The starting design is an 86-residue helical minibinder set against a SipL SPOCS domain-containing protein from Erysipelotrichales. All structures and binding changes here are computed predictions, not measurements.

Target: MGDMMILTDHEVKTCLVYVLTPILQKYSIEIKEAHLAIHDVIELNAIVAYQDRIIDLATTFTIGYKDHKLCFDNMKGKVEYLFLQLNVVSVLQQLIHDDHFVVHNNSCYYKIDLPIQELTIEDEHLCISLKE

Starting design: MTEYQRHIKETKNDPFFLMMFNIGIADIKALSDDEKREAFRYLRDLRRNEGDLRTKAQQLVFLRMLRAEFIDVVRDEDEEELKAAQ

Co-folded model of the target and the binder:
Amino acid sequence: MGDMMILTDHEVKTCLVYVLTPILQKYSIEIKEAHLAIHDVIELNAIVAYQDRIIDLATTFTIGYKDHKLCFDNMKGKVEYLFLQLNVVSVLQQLIHDDHFVVHNNSCYYKIDLPIQELTIEDEHLCISLKE
Amino acid sequence: MTEYQRHIKETKNDPFFLMMFNIGIADIKALSDDEKREAFRYLRDLRRNEGDLRTKAQQLVFLRMLRAEFIDVVRDEDEEELKAAQ
Repeated sequence: MGDMMILTDHEVKTCLVYVLTPILQKYSIEIKEAHLAIHDVIELNAIVAYQDRIIDLATTFTIGYKDHKLCFDNMKGKVEYLFLQLNVVSVLQQLIHDDHFVVHNNSCYYKIDLPIQELTIEDEHLCISLKE
Repeated sequence: MTEYQRHIKETKNDPFFLMMFNIGIADIKALSDDEKREAFRYLRDLRRNEGDLRTKAQQLVFLRMLRAEFIDVVRDEDEEELKAAQ
């Protein structure tokens, strides 16, 4: 049984941005502002620039780690561009075309090797169980 | 050509703008005619005279394309409003 880490909202935001950096760089996505809150699900509100186009994102999801993939499950939310509010999953499906980042139904899977056995949300904190 | 007209031309040829428009249209096409009218009114009323020229051009192009896509539904809405005012 490996060690356990408990992360705050701020720490989770920092780690998530770091882990997603390769995808953000590949698609030239700049994070202008991001706010993450941990409740029974993760709530993420962000302002990003895609090739100098401003996009507002408001989404909720659960997070897990399984089979060498970071899993973003039960994704709900909106992307705001100009005055449109678009389904976040639909936008991700059209924008991201990568073998390591797959959108299926309302879930996103990011293939990445991390020393994580399990991710869970307990008492509004992210709990990380590390591999031995 | 004015700066505003240049932004309009650039927006019409912008693959990202066209992608986002197509995503929005697909969602709207699945709605009933009454829901389409409500969505069109909502988006039309959201347009503001605020923002830089590029943003204004993008909003104008979007609304023109949206109106063209649903012209038959929008025309029916206008006729029903006229009847209700009688």

The binder's second helix lays F16, M19, M20 and I23 across the target's strands and a neighbouring helix. Its third and fourth helices gather around target F83, and its loop residue D14 forms a salt bridge with target R53. Each variant is built on and compared with the reference, the best design so far, and its mutations are kept only if it becomes the new reference. Mutated positions always belong to the binder.

## Variant 1

What does D to F at position 14 do?

Result: The modelled interface deteriorates sharply. Phenylalanine cannot form aspartate's salt bridge with target R53, a likely cause, though the variant's pose is uncertain.

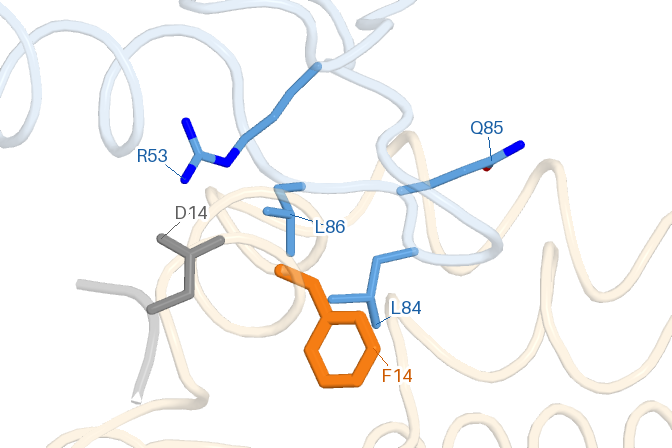
D to F at position 14 on the reference pose, with the old side chain gray, the new orange, and target R53, L84, Q85 and L86 blue. Throughout, dashed lines are the polar contacts of just the one model drawn; the description keeps to bonds found in a majority of the models.

## Variant 2

How do F to A at position 16, D to F at 27 and Q to A at 59 fare together?

Result: They come out behind in the prediction. F16 lay against target Y50, R53, I55 and Y81, and Q59 against target F83, while D27 had no steady partner. The alanines may leave gaps, but no reliable pose or single culprit emerges.

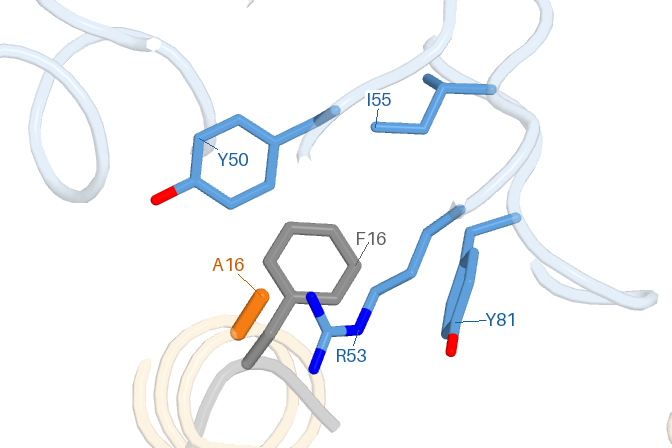
F to A at position 16 on the reference pose, near target Y50, R53, I55 and Y81.

## Variant 3

What about D to W at position 14?

Result: It is predicted to weaken binding greatly. The model cannot place this variant, but tryptophan also lacks the charge that paired with target R53.

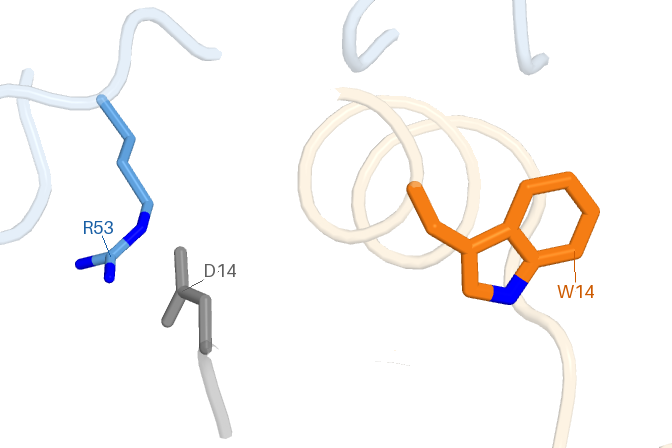
D to W at position 14 on the reference pose, beside target R53.

## Variant 4

What follows from F to L at position 16, M to F at 20 and Q to R at 58?

Result: The variant falls far behind in the prediction. Position 16 loses its ring, a rigid ring replaces methionine against target Y81, L86 and V91, and a charge arrives where Q58 met target L82. Any could hurt, and the geometry is unresolved.

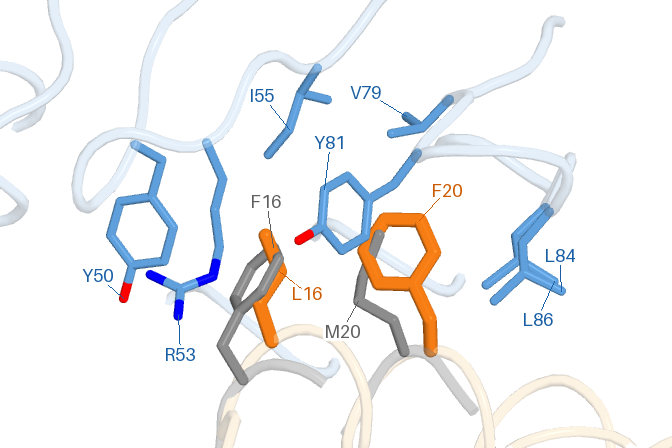
M to F at position 20 and F to L at 16, near target Y50, Y81 and L86.

## Variant 5

How does the design take I to R at position 23, F to Y at 62 and L to V at 63?

Result: The modelled interface deteriorates severely. I23 nestled among target L86, S90, V91 and Q94, while F62 and L63 touched target F83. Arginine may suit that partly nonpolar site poorly, but it is not tested alone and no dependable pose results.

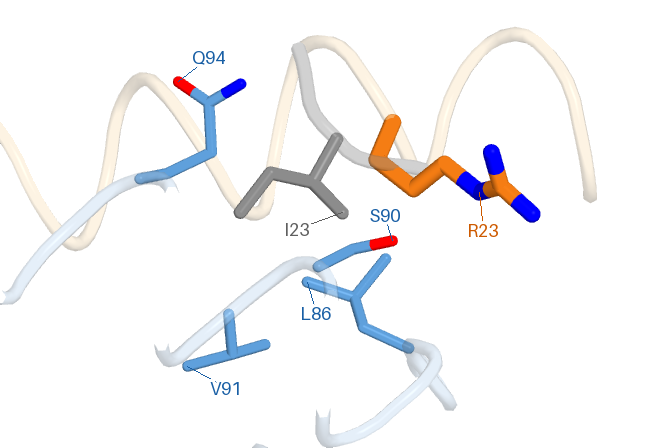
I to R at position 23, among target L86, S90, V91 and Q94.

## Variant 6

Does Q to I at position 58 change anything?

Result: It is predicted to weaken binding. Glutamine rested on target L82, seemingly a suitable neighbour for isoleucine. With the new pose uncertain, contacts do not explain the loss.

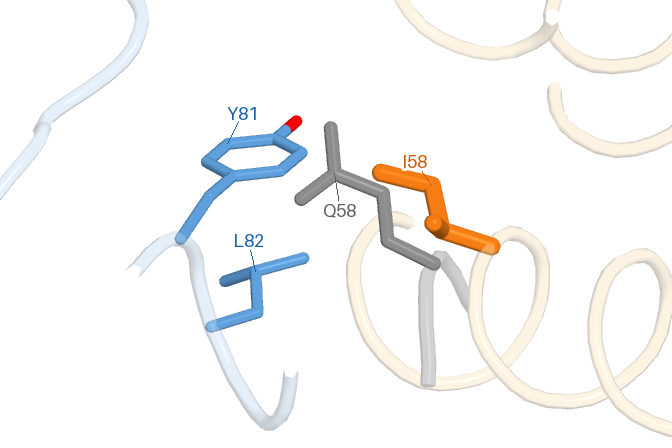
Q to I at position 58, beside target Y81 and L82.

## Variant 7

What happens with M to S at position 20?

Result: The modelled interface deteriorates. No clear placement emerges, but small, polar serine probably cannot fill methionine's space among target Y81, L86 and V91.

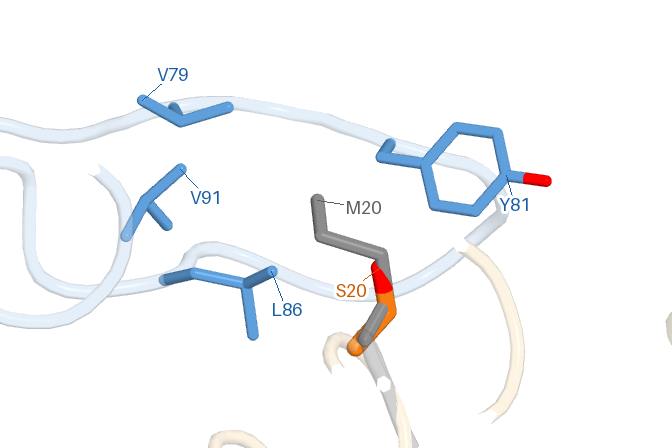
M to S at position 20, near target V79, Y81, L86 and V91.

## Variant 8

Where do F to D at position 16, Q to L at 58 and L to I at 63 leave the design?

Result: It lands far behind in the prediction. Aspartate in F16's largely hydrophobic site is a plausible cause. However, the other mutations alter residues touching target L82 and F83, and the new arrangement is unclear.

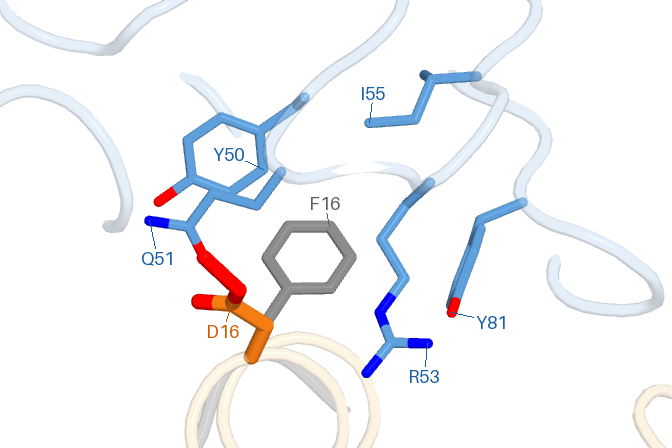
F to D at position 16, near target Y50, R53, I55 and Y81.

## Variant 9

What is the effect of D to A at position 14, Q to Y at 59 and F to Y at 62?

Result: Predicted binding weakens greatly. Alanine cannot pair with target R53, and the tyrosines might crowd target F83. Their effects cannot be separated, and the pose is unreliable.

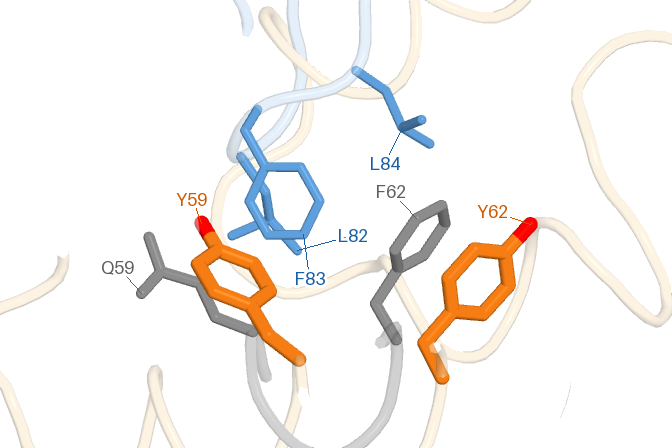
F to Y at position 62 and Q to Y at 59 on the reference pose, near target L82, F83 and L84.

## Variant 10

How does D to Q at position 27 fare?

Result: The modelled interface improves greatly, and this becomes the reference. Aspartate had no steady contact, whereas glutamine hydrogen-bonds to the backbone of target Q85 and N87 and rests against L86. Its longer reach and an amide that both donates and accepts hydrogen bonds probably suit this strand. Elsewhere, binder F21 meets target F83 and L84, while binder Q58 and L63 lose touch with target L82 and F83, respectively.

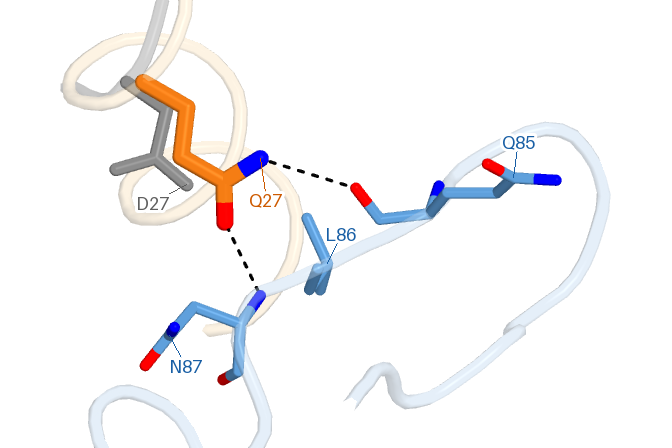
D to Q at position 27, beside target Q85, L86 and N87.

## Variant 11

What does Q to E at position 27 do?

Result: It comes out behind in the prediction. Glutamate keeps the contact with target L86 and the backbone bond to N87 but loses the bond to Q85, probably because its carboxylate cannot donate a hydrogen.

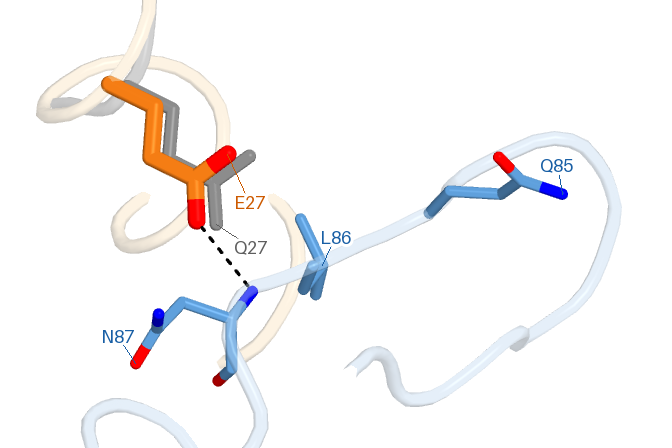
Q to E at position 27, beside target Q85, L86 and N87.

## Variant 12

What about F to V at position 62?

Result: Predicted binding is about the same, so F62 stays. Valine still touches target F83 but no longer L84. Binder Q58 regains target L82 and binder F21 loses target F83, so the shifts may balance.

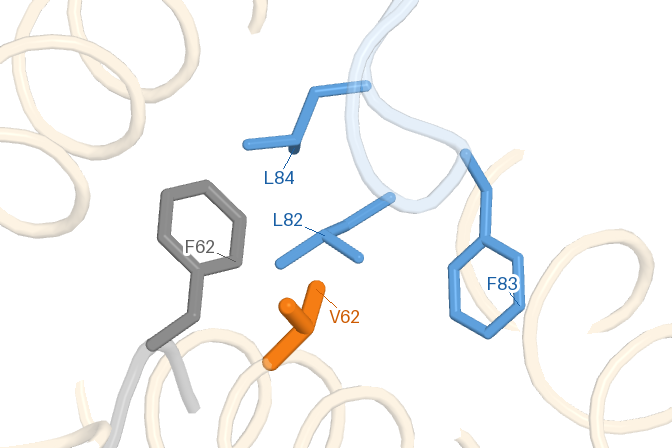
F to V at position 62, near target L82, F83 and L84.

## Variant 13

What follows from L to H at position 43?

Result: It is predicted to strengthen binding and becomes the reference. Both side chains lie against target F83. Histidine's ring may meet it more favorably, but the contacts alone do not explain the gain.

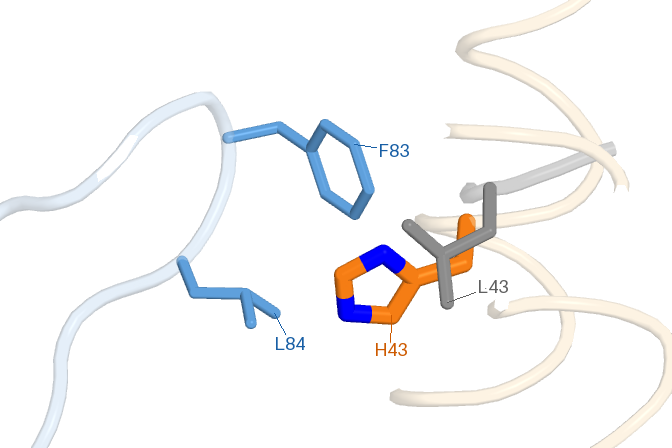
L to H at position 43, beside target F83 and L84.

## Variant 14

How do F to A at position 21, F to I at 70 and R to G at 75 fare together?

Result: They come out ahead in the prediction, and all enter the reference. F21 pressed on target F83 and L84, whereas alanine only grazes L84. Binder F17 and Q58 now reach target F83, and F17 leaves target Y81. Removing the ring may let neighbours settle around the target's loop. Positions 70 and 75 have no steady contact before or after, yet could still contribute.

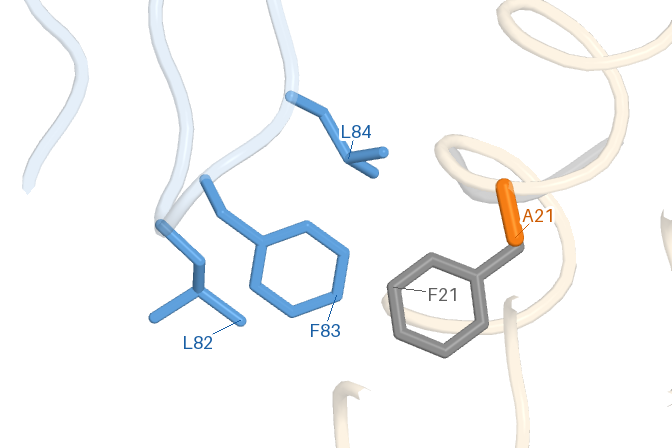
F to A at position 21, near target L82, F83 and L84.

## Variant 15

What happens with M to I at position 20?

Result: The modelled interface deteriorates. Isoleucine retains target Y81 and L86 but misses V91, suggesting that methionine's reach matters as well as its hydrophobicity.

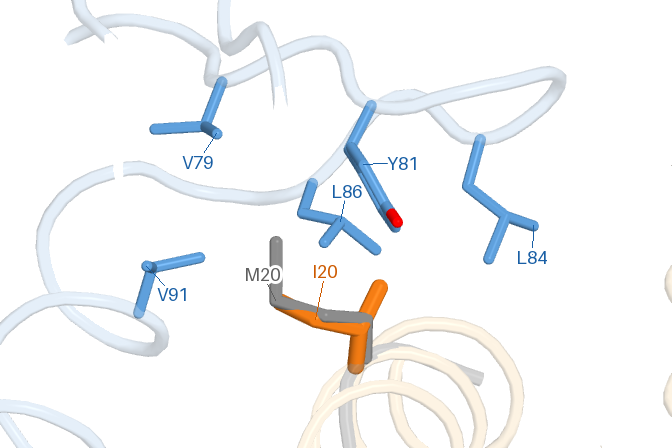
M to I at position 20, near target Y81, L86 and V91.

## Variant 16

What is the effect of H to F at position 43?

Result: The prediction is roughly level, and H43 stays. In this reference, histidine only brushes target F83 and L84. Phenylalanine sits more fully against F83, without evident benefit.

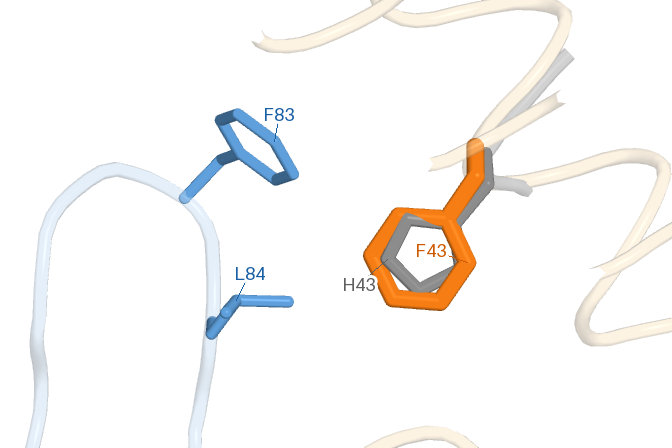
H to F at position 43, beside target F83 and L84.

## Variant 17

How does Q to M at position 59 compare?

Result: The modelled interface holds about steady, so Q59 remains. Either side chain touches target F83. Binder H43 gains contact with that ring while L46 and Q58 lose it, perhaps an even trade.

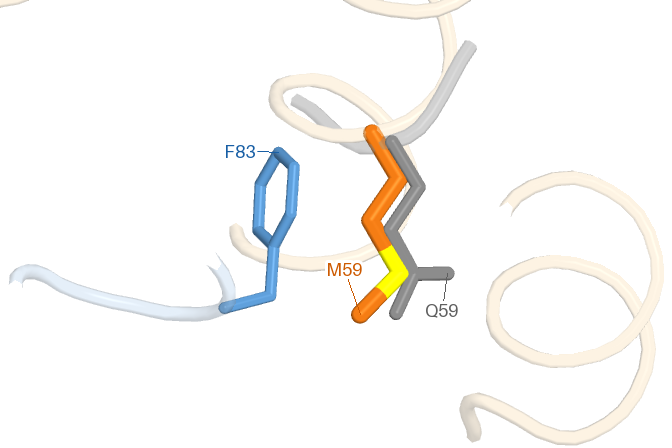
Q to M at position 59, beside target F83.

## What the predictions favor

The best design is variant 14, far ahead of the start in the prediction. It carries D to Q at position 27, L to H at 43, F to A at 21, F to I at 70 and R to G at 75.

Final design: MTEYQRHIKETKNDPFFLMMANIGIAQIKALSDDEKREAFRYHRDLRRNEGDLRTKAQQLVFLRMLRAEIIDVVGDEDEEELKAAQ

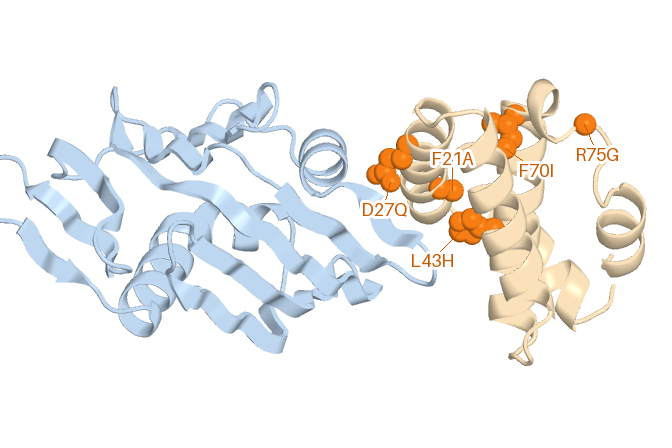
The final complex, with the target pale blue, the binder pale orange and side chains that differ from the start as orange spheres.

The predictions favor an amide at binder position 27 to pair with the backbone of target Q85 and N87, an acid at 14 facing target R53, and a long, flexible, nonpolar side chain at 20 reaching target V91. Aromatic F16 and aliphatic I23 extend the binder's hydrophobic face, though both were changed only alongside other mutations.

Binder F17, L46, Q58, Q59 and F62 surround target F83. This region allows some latitude: valine at 62, methionine at 59 and phenylalanine at nearby 43 each leave predicted binding about level. The predictions argue against aromatic residues at 14, serine or isoleucine at 20, an acid at 27 and isoleucine at 58.